Interviewer: The target is a TetR family transcriptional regulator C-terminal domain-containing protein from Actinomycetes. Where does the binder sit?

Designer: On a largely helical surface, where hydrophobic side chains lie among polar and charged ones.

Interviewer: The target sequence is: EHDLLLVEPSPASTPDEQLRESLRRVADPGLLTTPYLSLRLHLWALAQADEEFARINAAAFDRYLQGLAALIGNAVSGLSQDESRERAADIVVVQNGMWLTTLLGIDKAAIERGIARTEEIAFAPSRHQAGS

The starting 66-residue minibinder is: MLSKEELKEEFIEFLKSLDNDDEITKELLEKVESSKNPSKIFELALVFFYYLFIEPFGSDFLELLQ

Computed backbone of the complex, before any changes:
């Protein structure tokens, strides 16, 4: 895939397909490279050490969560905005773990399990609906 | 402490490692290479990484490239 930097709505056009594609991109071999993962760790270290960088990081992260929550809300009916945001946050925890695990050289199969877990989190039945 | 100048070189190395020739990657690389503002480089790297997975290029990211 030539256009890794532009995650366009791909040949998959439905909201469900768009969300699944987004979740799978964290395992894209073009992105799971040492330069990418090392740089990501470097960005976290700078945000921890510098107040201006921390502020910039928090704003970018908030926009990321909003975007992921929107994809979830578009794909899964019956979710409140708060529930979509909560799922997005849980997914990011898993994604961070997959990135760190890859940097440490741990089993590639663990990444596929992580992707499956993020899909389970994203597509879980609505608690407002499932709890009835 | 990680060096802010090391961030620039590391981000340039990452962009070159993508092995693609799309115009947005080239424009981003040029902007990063010419920038002397560490906060701008940091912001570009963060927005690039966060938006890769969710939004192909939101208006915010494209604005940063101008």
């Amino acid at each position: 895939e030539h256009d890794l930097l532009l995650v366009e709505p791909s040949p998959a056009s439905t909201p469900d397909e768009q969300l699944r594609e987004s979740l799978r991109r964290v395992a894209d071999p073009g992105l799971l490279t040492t330069p990418y993962l090392s740089l990501r760790l470097h960005l976290w270290a700078l945000a921890q050490a510098d107040e201006e960088f921390a502020r910039i990081n928090a704003a970018a992260f908030d926009r990321y969560l909003q975007g992921l929550a929107a994809l979830i809300g578009n794909a899964v009916s019956g979710l409140s905005q708060d529930e979509s945001r909560e799922r997005a946050a849980d997914i990011v925890v898993v994604q961070n773990g997959m990135w760190l695990t890859t940097l440490l050289g741990i089993d590639k199969a663990a990444i596929e399990r992580g992707i499956a877990r993020t899909e389970e989190i994203a597509f879980a039945p609505s608690r407002h609906q499932a709890g009835s | 402490m990680l060096s802010k100048e090391e961030l620039k070189e590391e981000f340039i190395e990452f962009l070159k490692s993508l092995d693609n020739d799309d115009e947005i990657t080239k424009e981003l690389l040029e902007k990063v290479e010419s920038s002397k503002n560490p906060s701008k480089i940091f912001e570009l790297a963060l927005v690039f990484f966060y938006y890769l997975f969710i939004e192909p290029f939101g208006s915010d990211f494209l604005e940063l490239l101008q």

Designer: All structures and outcomes here are computed, and would need experiments to confirm them. Each design makes substitutions in the parent sequence, the best binder so far.

Interviewer: Does E6N with L7S weaken the interaction?

Designer: Yes, the predicted interaction is far weaker. In helix 1, E6 only grazes target H42, while L7 rests against target L43 and L46. No reliable pose emerges. Losing the hydrophobic leucine is a plausible cause, but neither substitution is isolated.

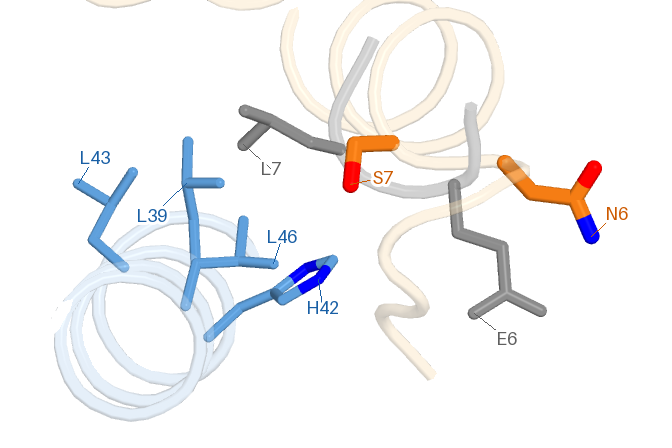
E6N and L7S overlaid on the parent pose near target H42, L43 and L46, with old side chains gray, new ones orange and target residues blue. The close-ups each come from a single predicted structure, whose polar contacts are dashed; only those that persist from model to model count as bonds in the text.

Interviewer: I'm curious whether I54V leaves the target bound more firmly.

Designer: No, about as firmly, by prediction. This loop isoleucine touches target Y64, G67, L68 and L71. The shorter valine loses only L71, apparently at little cost. The parent sequence stays.

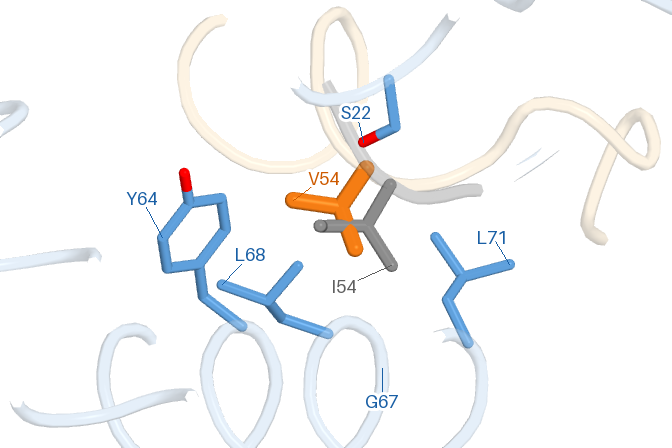
I54V beside target Y64, G67, L68 and L71.

Interviewer: Does I24E with L52V undermine what the parent sequence does well?

Designer: No, it is predicted to keep pace, though it isn't adopted. Position 24 in helix 2 meets target L6 either way. Position 52 in helix 3 trades target L5 and L31 for L4 and a backbone hydrogen bond to R25, perhaps an even exchange.

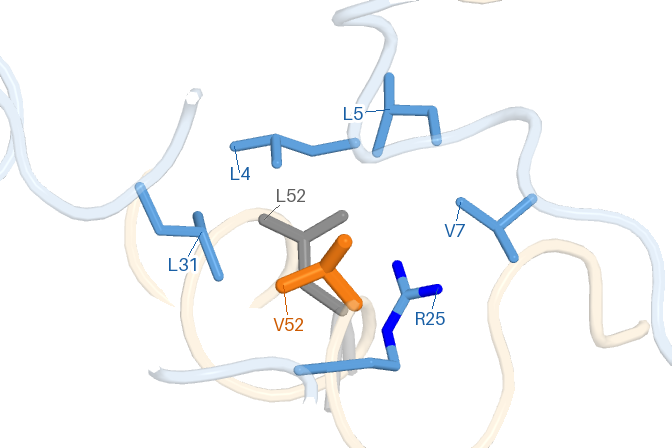
L52V among target L4, L5, R25 and L31.

Interviewer: Sort T25N with I54Y: stronger binder, weaker binder, or no change.

Designer: No change expected, so neither is kept. In helix 2, position 25 loses a marginal contact with target L5. Tyrosine 54 retains only target L71, again suggesting some latitude in that loop.

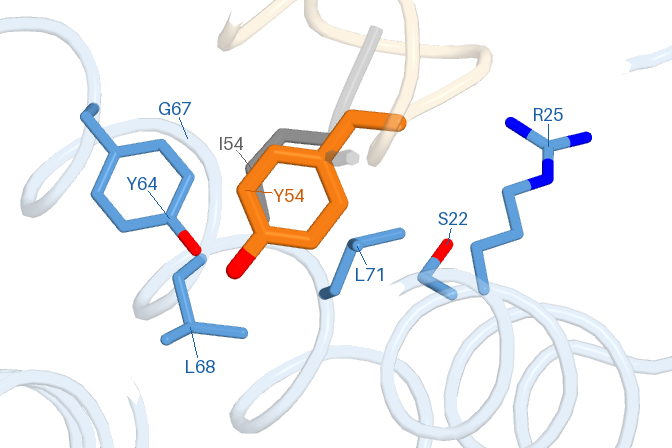
I54Y beside target Y64, G67, L68 and L71.

Interviewer: Would D21T be considered affinity-maturing?

Designer: No, predicted affinity stays flat, and D21 remains. Neither side chain at this loop position makes lasting contact with the target.

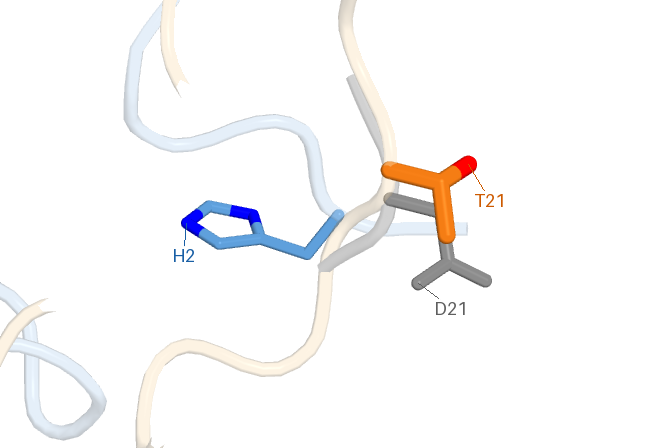
D21T with target H2.

Interviewer: Would F42N with Y50I bind weaker or stronger?

Designer: Weaker, the prediction says. In helix 3, F42 nestles among target L43, L46, A47, F53, I56 and N57. Binder Y50 meets target A60, F61 and Y64 and hydrogen-bonds to N57. Removing both rings probably sacrifices much of that packing, although the new pose is uncertain.

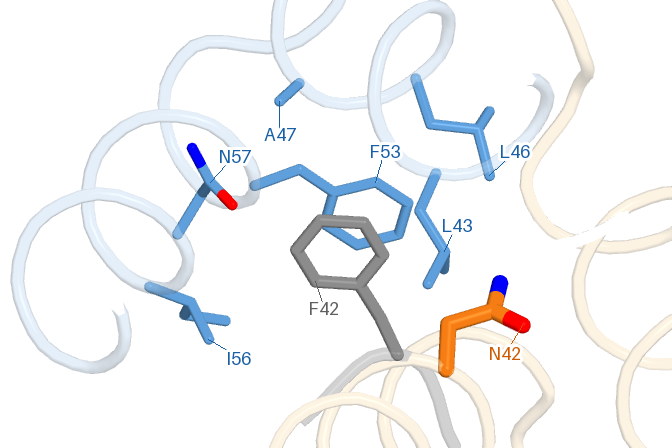
F42N overlaid on the parent pose among target L43, L46, F53 and I56.

Interviewer: Does S39A weaken the interaction?

Designer: No, the modelled interaction tightens, and S39A joins the parent sequence. The helix 3 serine hydrogen-bonds to target E52, whereas alanine lies against target F53. A methyl group suits an aromatic neighbor, and alanine favors helices. That may outweigh losing both this bond and the one from binder Y50 to target N57.

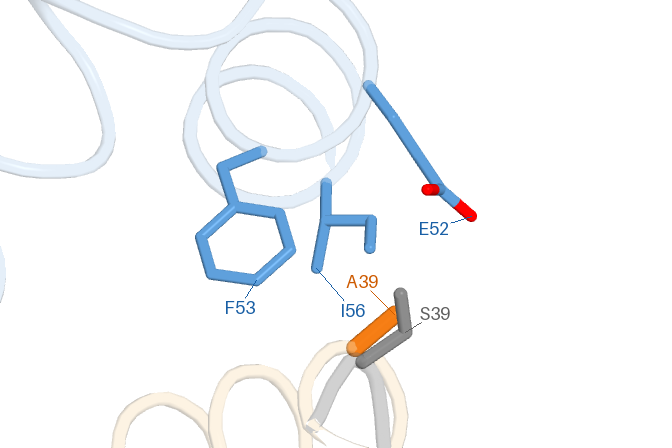
S39A near target E52, F53 and I56.

Interviewer: Does K4W with Y51N hold the target more firmly?

Designer: No, far less firmly in the prediction. K4 in helix 1 forms a salt bridge with target D50 and leans on target F53; uncharged tryptophan merely brushes target L46. Position 51 in helix 3 also loses its contact with target L5, so both substitutions may contribute.

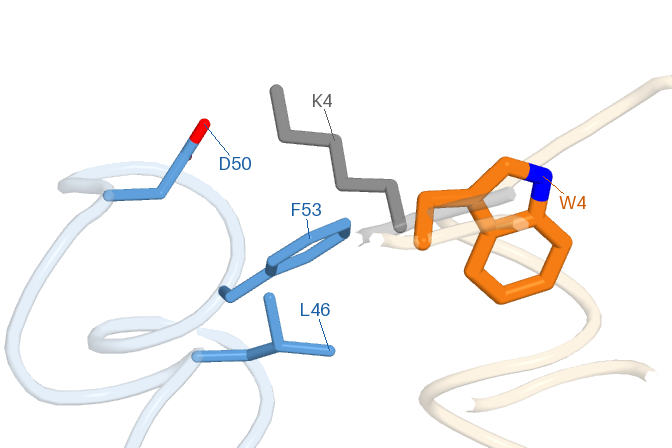
K4W near target L46, D50 and F53.

Interviewer: Does L2I with F11Q undermine the parent sequence?

Designer: Yes, predicted binding suffers badly. Loop residue L2 touches target H42 and makes a backbone hydrogen bond to it, while F11 in helix 1 covers target L39. Polar glutamine may suit that leucine poorly, but there is no dependable pose to check.

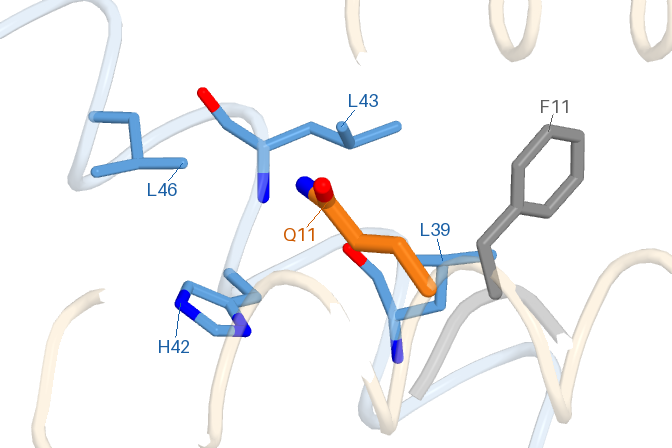
F11Q overlaid on the parent pose near target L39, H42 and L43.

Interviewer: Which bin takes E43I: stronger, weaker, or no change?

Designer: Weaker, as computed. Both side chains reach target I56 from helix 3. Neighboring binder F42 loses target A47, but the contacts don't clearly explain the decline.

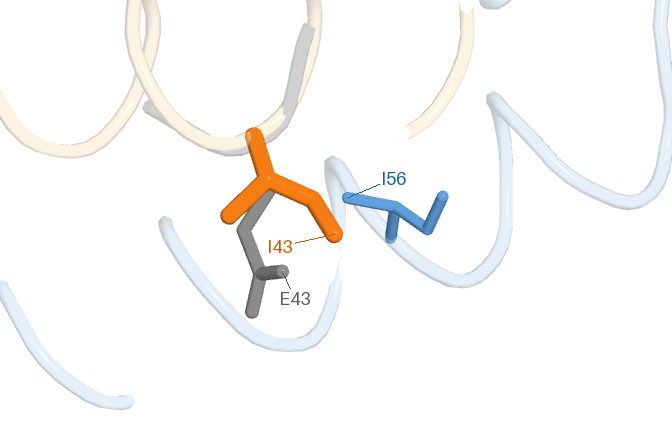
E43I beside target I56.

Interviewer: Would F42M with F49D mature affinity?

Designer: No, it erodes predicted affinity. Methionine keeps only target F53 from the ring's pocket. F49, also in helix 3, lies against target Y36, L39, R40 and L43; aspartate instead hydrogen-bonds to Y36, pairs with R40's charge and touches Y64. The pose shifts, and the polar gains apparently cannot repay the lost packing.

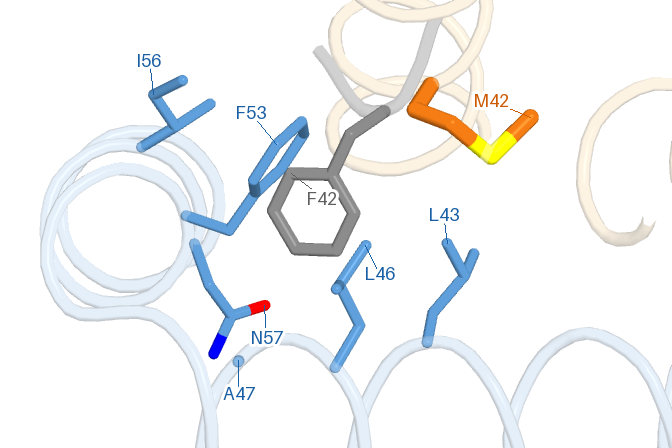
F42M among target L43, L46, F53 and I56.

Interviewer: Would E6Q with L46P bind weaker or stronger?

Designer: Much weaker, by prediction, with no trustworthy pose. E6 has no stable target contact, but binder L46 sits against target L43, I56, N57 and A60. Proline probably disrupts both that packing and helix 3 itself.

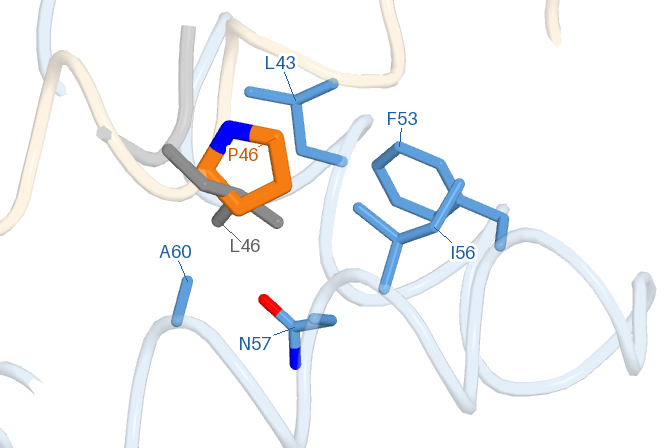
L46P overlaid on the parent pose near target L43, I56, N57 and A60.

Interviewer: Does L2Y with S3T weaken the interaction?

Designer: No, it is predicted to tighten, and both are carried forward. Where leucine meets only target H42, tyrosine spans L41, H42 and A45, though position 2's backbone hydrogen bond goes. Position 3 keeps its own backbone bond to H42. The ring's wider coverage may help, but threonine could contribute too.

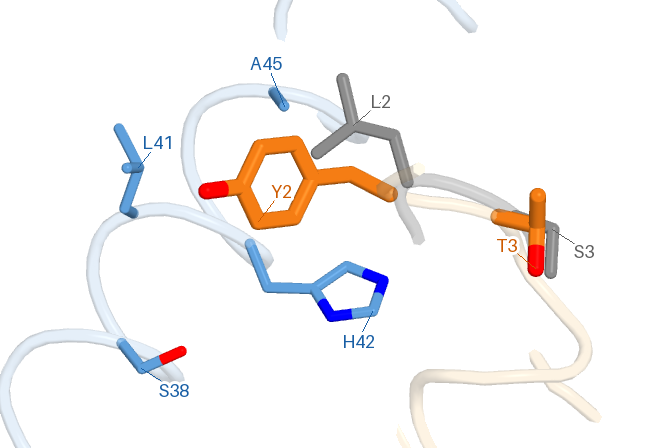
L2Y and S3T beside target L41, H42 and A45.

Interviewer: I'm curious whether V47Y with E55P leaves the target more firmly bound.

Designer: Yes, more firmly as modelled, so both enter the parent sequence. In helix 3, valine scarcely reaches target R63, while tyrosine lies against A60 and R63. Loop position 55, previously without a steady partner, now meets target P9 and R25. Either added contact could help, and proline may also stiffen the loop.

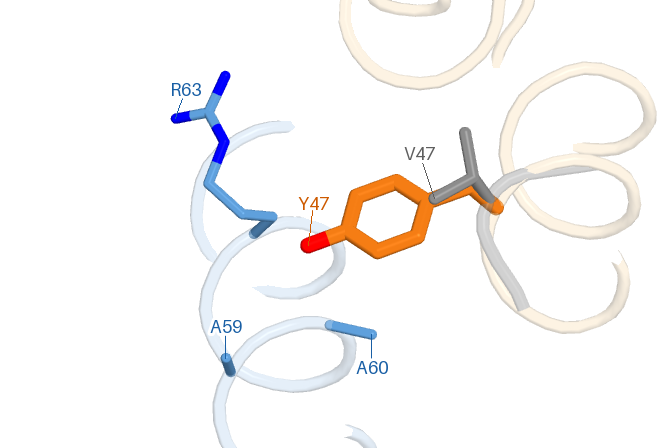
V47Y beside target A59, A60 and R63.

Interviewer: Does E10D with F53E undermine that parent sequence?

Designer: Yes, expected binding declines. E10 in helix 1 hydrogen-bonds to target S38 and the L39 backbone; the shorter aspartate loses both bonds. Binder F53 in helix 3 fits among target V26, L31, Y64 and W99. Glutamate keeps W99 and gains bonds to target Y36 and R40, but probably suits this hydrophobic patch less well.

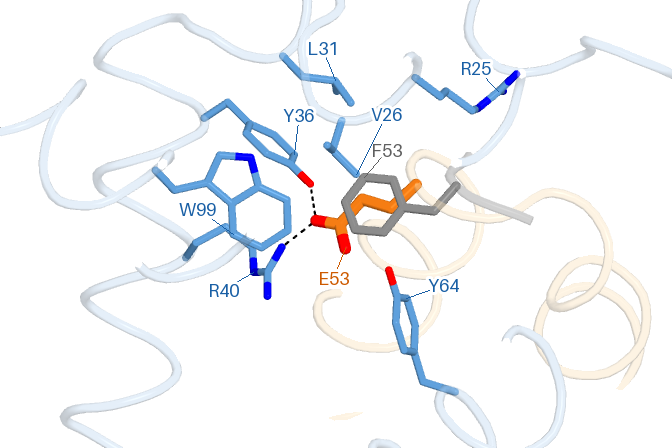
F53E among target V26, L31, Y36, R40, Y64 and W99.

Interviewer: Sort E10Y with Y47T: stronger, weaker, or no change.

Designer: A far weaker predicted binder. Tyrosine 10 touches target L39 without glutamate's hydrogen bonds, and threonine 47 loses target A60 and only skims R63. Binder Y2 and T3 lose contacts too, so the damage may be distributed.

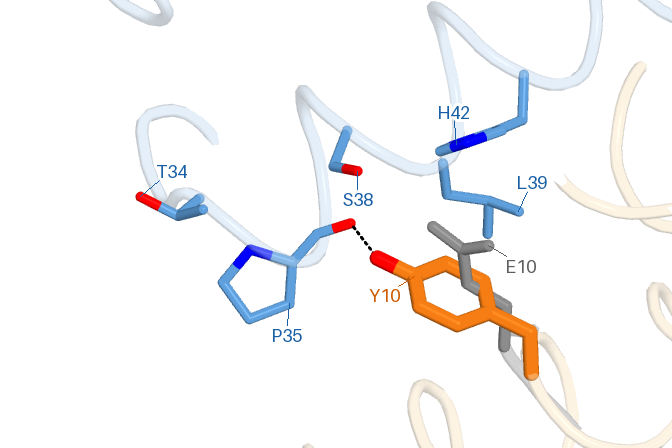
E10Y near target S38, L39 and H42.

Interviewer: Would D19Q count as affinity-maturing?

Designer: No, computed affinity is about level, and D19 stays. Neither residue engages the target steadily from this loop, so the charge probably matters little.

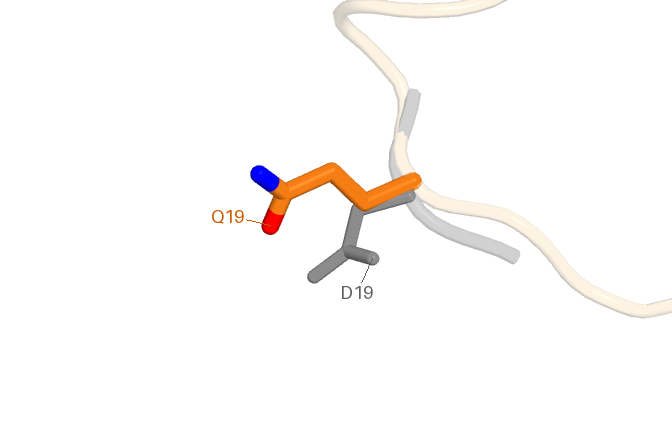
D19Q, with no target residue close enough to draw.

Interviewer: Which design is best overall?

Designer: The one carrying L2Y, S3T, S39A, V47Y and E55P. It is predicted to bind far better than the start, with a confidently modelled interface. Its sequence is: MYTKEELKEEFIEFLKSLDNDDEITKELLEKVESSKNPAKIFELALYFFYYLFIPPFGSDFLELLQ

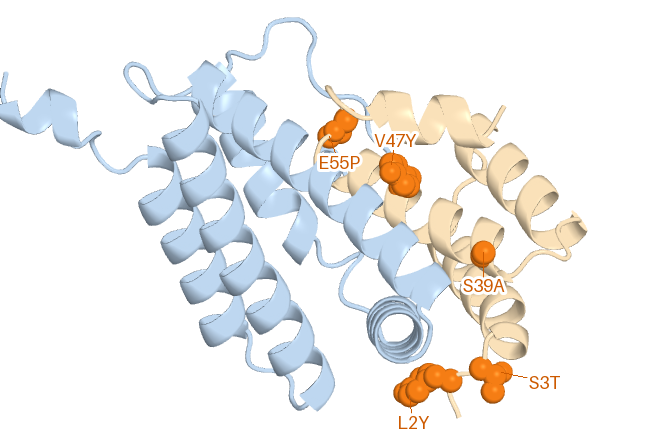
The final complex, with the target pale blue, the binder pale orange and the substituted side chains as orange spheres.

Interviewer: What does this target want from a binder?

Designer: The predictions favor a hydrophobic face on helix 3: aromatic rings at 42, 49, 50 and 53 and leucine at 46, covering the target around L43, I56, A60 and Y64. Alanine is preferred to serine at 39, and glutamate to isoleucine at 43. Helix 1 adds hydrophobic L7, F11 and F14, a lysine at 4 for target D50, and a glutamate at 10 long enough to reach target S38. Around that core, they favor binder Y2 with T3, and Y47 with P55, each supported as a pair.

They disfavor proline within helix 3 and polar replacements in the hydrophobic core, even when new salt bridges form, although that evidence comes from paired substitutions. Binder positions 19, 21, 24, 25, 52 and 54 appear to tolerate the substitutions tried.